Designing a minibinder against 7,8-dihydroneopterin aldolase

A valine, greasy and unable to form side-chain hydrogen bonds, sits on a helix among leucines and glutamates in this 7,8-dihydroneopterin aldolase from the PVC group of bacteria. Our 65-residue binder approaches that surface with its third and fourth helices. All structures and outcomes here are computed, and no experiment supports them.

Target: MESKMDRIFIVDLKVMSLIGVYPEERESPQPLLINVALSCDLHAAGQSDVLEDTIDYHQLERSIVALVEESQVELLEVLAEQIAVLGLADMRVKEVVVRIEKTGALDASRAAAVEVIREQR

Starting binder, the first running best: DRIREIIEELKREVRESDLSDEIKEEIIRRLEENIGEPSGIADVILYMPGSRAMHELIRLYAELQ

Folding the sequences together gives this model.
């Protein structure tokens, strides 16, 4: 059954990363476009107007940038999995969806992309 | 436990870093409180973004997911 839950989004996060398996990709960072959706209950923050009652998405964005800029993984799937770990670090997040687009990577397509969906334990 | 080994290596890197003693203590506290869980990793990444131990820890937590 589909569950209704509020979401917080990090939209179109642009970051440079060493990504891909080819030798030239290992030497030059490429632009990635990252989208994250966090499923969580926003009711408390909507009532209290207190930052501590919501997810600190600014901090999450900074952590994703730091992770991705220093990453040496080769596969988008692995990077997306690692970003999902960061998204689930706050136990109030029940589900994270991470989408990564490697723009300009293909000759006939605008991007190669992966999307992972992970639930809180 | 491999996660505990990486956490101990990361704590060593933190202790040897240029960070203030206050920040070192906070990072170590978060690592100790969150053994086996990824909560608190986000903060640590900001202080130690180039740490191989930090990246390995994230990879290991991803494998547990």
């Amino acid at each position: 059954m589909e569950s209704k839950m509020d979401r917080i989004f990090i939209v179109d996060l642009k970051v440079m990363s060493l990504i891909g398996v080819y030798p030239e990709e290992r030497e030059s960072p490429q632009p990635l476009l990252i989208n994250v959706a966090l499923s969580c209950d926003l009711h408390a923050a909507g009532q209290s107007d207190v930052l501590e009652d919501t997810i600190d998405y600014h901090q999450l964005e900074r952590s994703i940038v730091a992770l991705v800029e220093e990453s040496q993984v080769e596969l988008l799937e692995v990077l997306a999995e690692q970003i999902a770990v960061l998204g689930l670090a706050d136990m109030r997040v029940k589900e994270v969806v991470v989408r990564i687009e490697k723009t300009g990577a293909l000759d006939a397509s605008r991007a190669a992309a992966v999307e992972v969906i992970r639930e809180q334990r | 436990d491999r996660i505990r080994e990486i956490i101990e290596e990361l704590k060593r890197e933190v202790r040897e870093s240029d960070l203030s003693d206050e920040i070192k203590e906070e990072i170590i506290r978060r690592l100790e409180e969150n053994i086996g869980e990824p909560s608190g990793i986000a903060d640590v990444i900001l202080y130690m973004p180039g740490s191989r131990a930090m990246h390995e820890l994230i990879r290991l937590y991803a494998e547990l997911q």

Substitutions are always in the binder, and each round is compared with the running best.

Round 1. Q: Loop residues E37 and G50 respectively form a salt bridge with target R121 and graze target E70, while I58 in helix 4 packs against target L67 and Q82. What does E37D/G50E/I58A do?

A: It is predicted to diminish binding greatly, and no reliable pose emerges. Lost hydrophobic bulk at 58 and an acid near target E70 are both plausible causes.

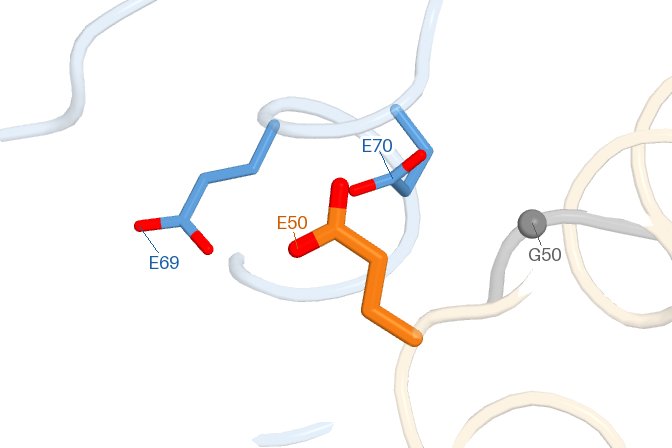
G50E overlaid on the earlier pose near target E69 and E70, with the old side chain gray, the new orange and target residues blue. Each close-up shows one of several predicted models, with close polar atoms joined by dashes; a bond that most other predictions lack is treated as absent in the text.

Round 2. Q: In helix 3, I41 has no lasting contact and D43 brushes target Q59 and S63; in helix 4, A62 rests on target E81. How does I41V/D43S/A62G fare?

A: It is inferior by the score. V41 and S43 make no steady contact, and G62 only skims target E81 and V85. Glycine may cost both packing and helix stability.

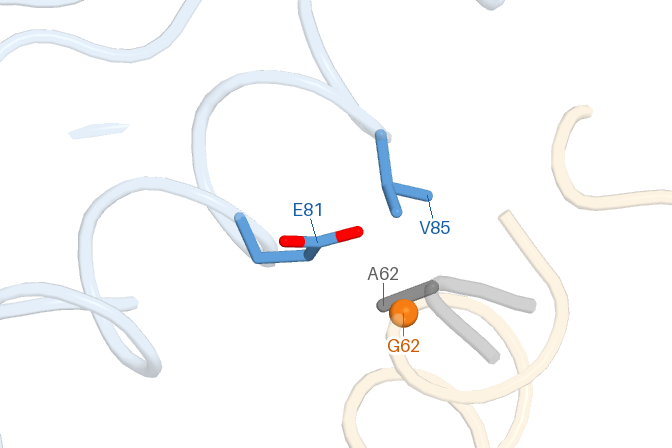
A62G beside target E81 and V85.

Round 3. Q: G50 grazes target E70, R59 in helix 4 grazes target Q82, and terminal Q65 grazes target E81, L88 and E119. What about G50F/R59Q/Q65R?

A: A large boost to binding is predicted, and this becomes the running best. F50 packs against target E70, and binder Q59 hydrogen-bonds to target Q82. These gains probably outweigh placing R65 near the like-charged target R118.

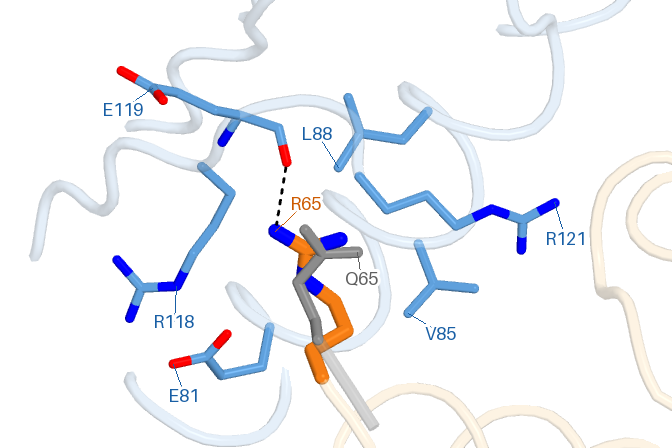
Q65R among target E81, V85, L88, R118, E119 and R121.

Round 4. Q: F50 lies against target E70, I58 against target Q82 and V85, and binder Q59 bonds to target Q82. What follows from F50G/I58V/Q59K?

A: The set is predicted to be very harmful, with no dependable pose. Shrinking two hydrophobic side chains may leave too little buried surface.

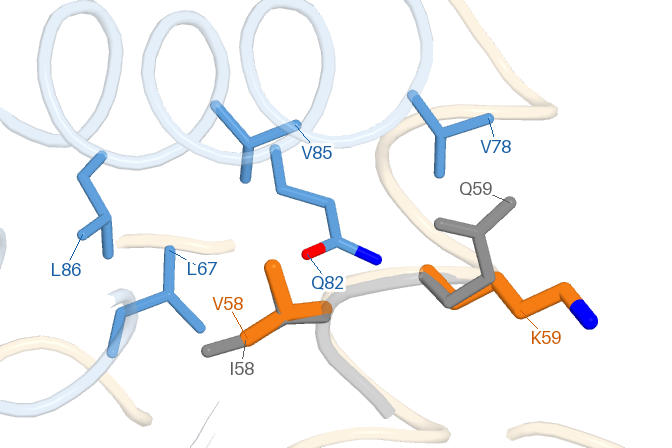
I58V and Q59K near target L67, Q82, V85 and L86.

Round 5. Q: A42 in helix 3 lightly touches target L86 and A89, loop residue P49 skims target A66 and E70, and binder Q59 bonds to target Q82. How about A42V/P49Y/Q59Y?

A: By the score it is far inferior, and its placement is uncertain. Larger side chains may crowd the interface, or the loop may need its rigid proline.

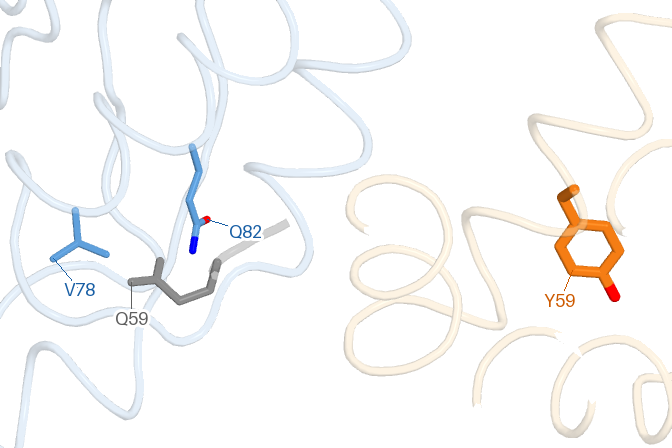
Q59Y overlaid on the earlier pose near target V78 and Q82.

Round 6. Q: E37 grazes target R121, I45 in helix 3 packs against target S63, A66 and L67, and R65 nears target R118. Where does E37Q/I45Q/R65A lead?

A: Predicted binding falls sharply, without a credible pose. A polar amide at 45 may suit that largely nonpolar patch poorly.

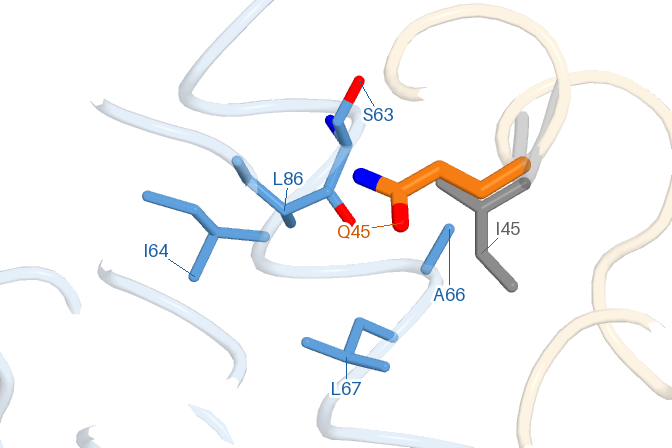
I45Q overlaid on the earlier pose near target S63, A66 and L67.

Round 7. Q: E37 grazes target R121, and L46 in helix 3 contacts target Q59, R62 and S63. R52 in helix 4 bonds to target E70's backbone and leans on target Q72. What does E37T/L46I/R52D bring?

A: It is much inferior by the score and finds no convincing pose. Aspartate at 52 cannot donate arginine's hydrogen bond and may repel target E70.

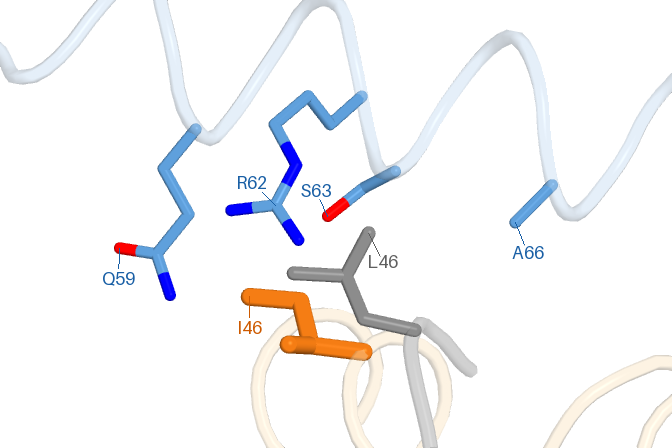
L46I overlaid on the earlier pose near target Q59, R62 and S63.

Round 8. Q: F50 packs against target E70, H55 in helix 4 against target L67 and E70, and R65 nears target R118. How does F50G/H55I/R65Q compare?

A: The model predicts considerable harm. G50 and I55 only brush target E70, with I55 also skimming target L67 and Q82, and Q65 touches the target lightly. Without the ring, this region probably sits loosely.

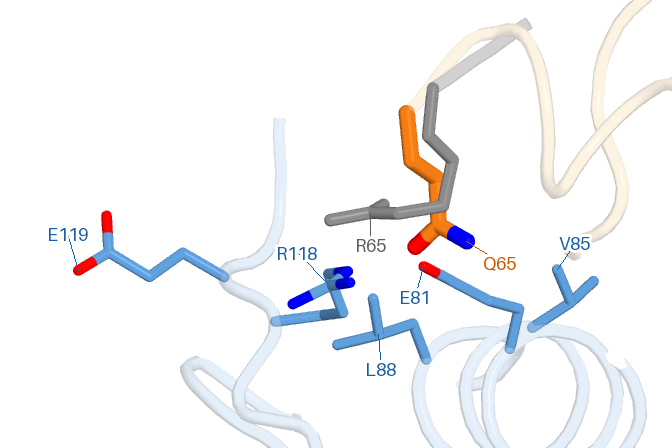
R65Q near target E81, V85, L88 and R118.

Round 9. Q: Along helix 4, H55 contacts target L67 and E70, binder Q59 bonds to target Q82, and Y61 covers target V85. What comes of H55I/Q59K/Y61I?

A: It is superior by the score and becomes the running best. Both isoleucines keep their predecessors' partners, while K59 only grazes target Q82. The binder shifts, bringing its P38, A42 and F50 onto target L88, A89 and S63 respectively. D43 loses a hydrogen bond to target Q59, and I45 stops packing against target S63 and A66. The new seating may explain the gain, and H55I and Q59K are evidently tolerable in this company.

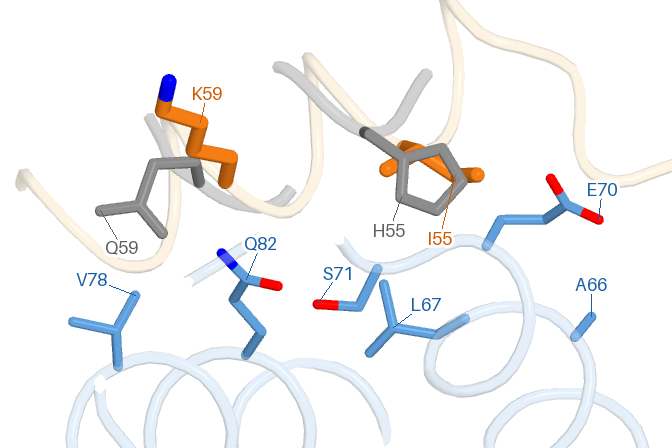
H55I and Q59K near target L67, E70 and Q82.

Round 10. Q: A42 rests on target A89, F50 on target S63, A66, L67 and L86, and I58 on target L67, Q82, V85 and L86. What of A42S/F50G/I58V?

A: Binding is predicted to diminish steeply, and no pose is trustworthy. All three substitutions remove nonpolar character, likely hollowing out the interface.

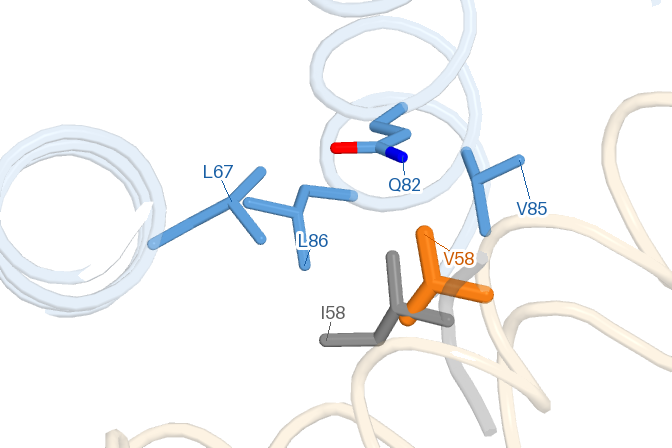
I58V near target L67, Q82, V85 and L86.

Round 11. Q: V44 in helix 3 and L64 in helix 4 lack steady target contacts, while L46 leans on target Q59. How does V44A/L46K/L64A turn out?

A: Far inferior by the score, it has no settled pose. The contacts explain little, though V44 and L64 might support the binder's own fold.

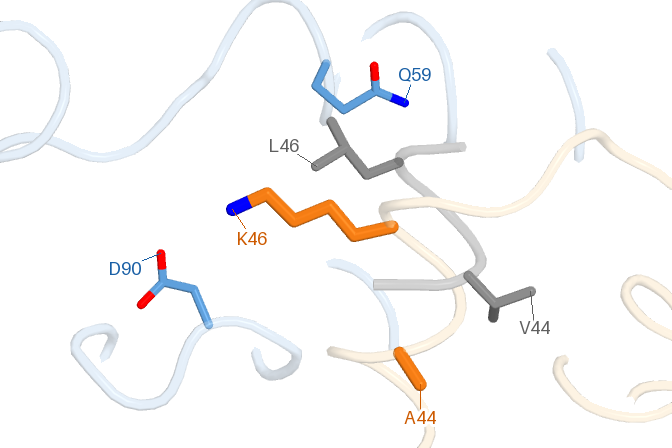
L46K and V44A overlaid on the earlier pose, with target Q59 and D90.

Round 12. Q: I45 has a backbone hydrogen bond with target Q59, L46 packs against the same residue, and F50 covers target S63, A66, L67 and L86. What does I45V/L46K/F50G do?

A: It is predicted to be strongly harmful. V45 and K46 merely graze the target, and G50 has no lasting contact. A42 and I55 also lose packing against target A89 and E70 respectively, suggesting widespread loosening.

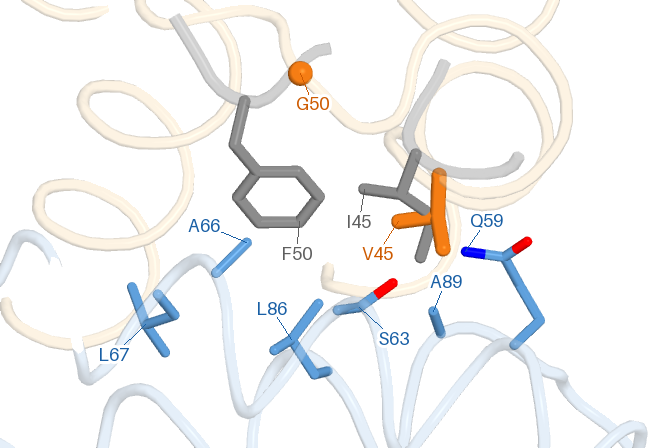
F50G and I45V near target Q59, S63, L67 and L86.

Round 13. Q: I41 skims target V85, L86 and A89, A42 rests on target A89, and V44 makes no steady contact. How does I41L/A42S/V44A perform?

A: The score ranks it far inferior, with no reliable pose. Serine may suit the nonpolar target A89 poorly, or helix 3 may pack differently.

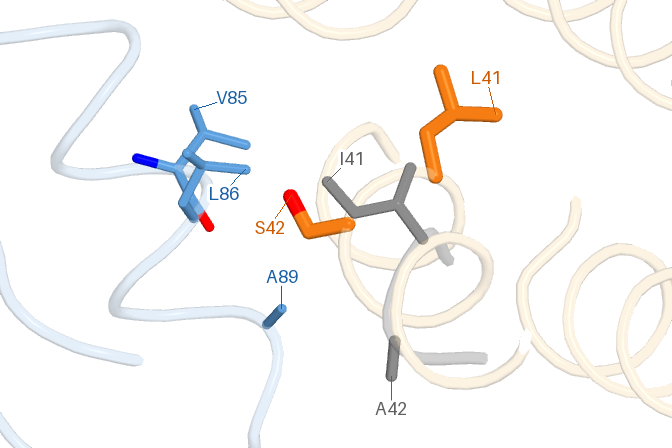
A42S and I41L overlaid on the earlier pose near target V85, L86 and A89.

Round 14. Q: E37 pairs with target R121, I41 skims target V85, L86 and A89, and F50 covers the patch around target L67. What about E37L/I41Y/F50K?

A: A severe loss of binding is predicted, and the pose is undetermined. Leucine cannot form the salt bridge, and lysine would bring charge to a greasy patch; either could matter.

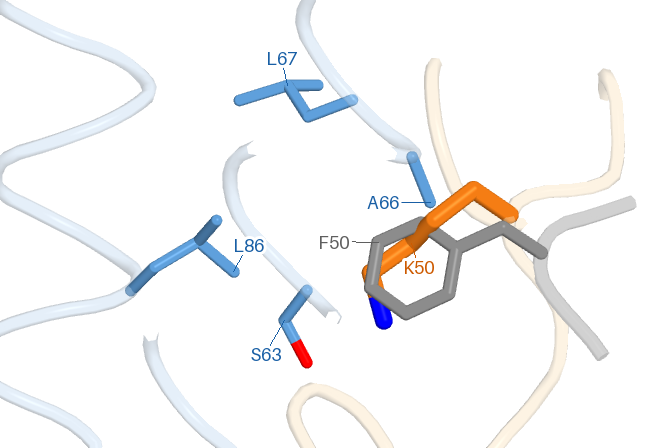
F50K near target S63, A66, L67 and L86.

Round 15. Q: L46 contacts target Q59, F50 covers the target L67 patch, and R65 bonds to target E119's backbone near target R121. What results from L46K/F50G/R65Q?

A: It proves much inferior by the score. K46 packs against target Q59 and adds a backbone hydrogen bond, but G50 only brushes target E70, and Q65 target V85. That bond apparently cannot repay the lost contacts.

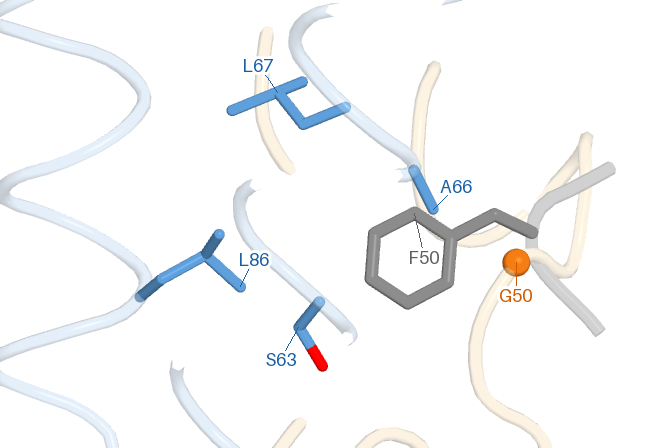
F50G near target S63, A66, L67 and L86.

Round 16. Q: E37 pairs with target R121, S39 in helix 3 touches target M91, and I45 has its backbone bond with target Q59. How does E37F/S39F/I45R fare?

A: Substantial harm is predicted, with no credible pose. The salt bridge goes, two rings may crowd the edge, and charge at 45 may be unwelcome.

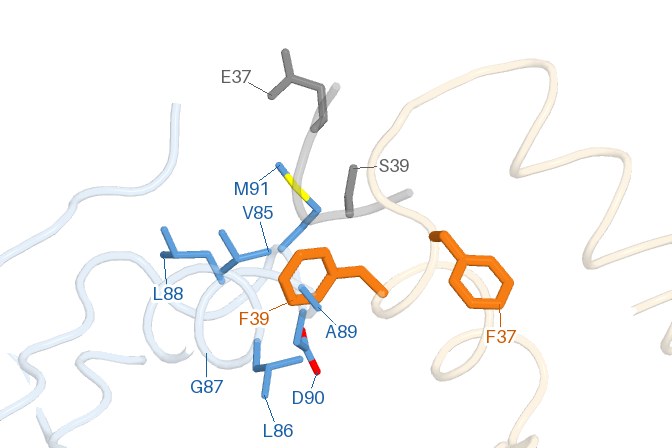
S39F and E37F overlaid on the earlier pose near target L88, A89 and M91.

The overall best comes from round 9 and carries G50F/H55I/R59K/Y61I/Q65R relative to the start. It is far superior to the start by the score, with a confidently predicted interface.

Final binder: DRIREIIEELKREVRESDLSDEIKEEIIRRLEENIGEPSGIADVILYMPFSRAMIELIKLIAELR

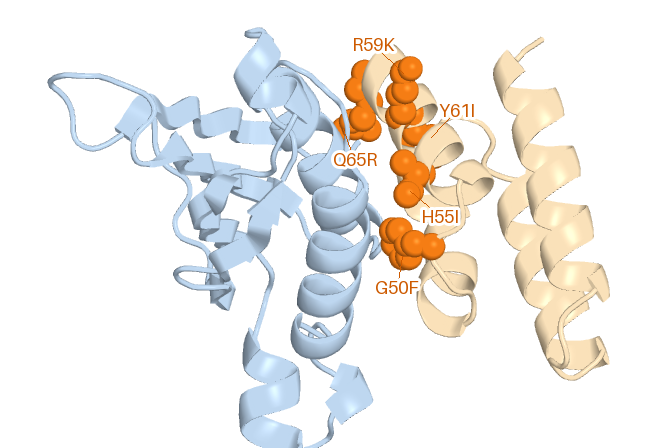
The final complex, with the target pale blue, the binder pale orange and changed side chains as orange spheres.

What does this target want? No substitution is tested alone, so individual roles remain inferences. The predictions favor nonpolar cover over target L67, V85 and L86, supplied by binder F50 and isoleucines at 55, 58 and 61. Compact binder residues P38, S39, A42 and A62 fit against target L88, M91, A89 and E81 respectively. Hydrophobic I45 and L46 meet target Q59, while at the rim acidic E37 pairs with target R121 and R65 bonds to target E119's backbone.

The predictions disfavor combinations that replace F50 with glycine or lysine, shrink I58, make 42 or 45 polar, or trim V44, even though it makes no steady contact with the target.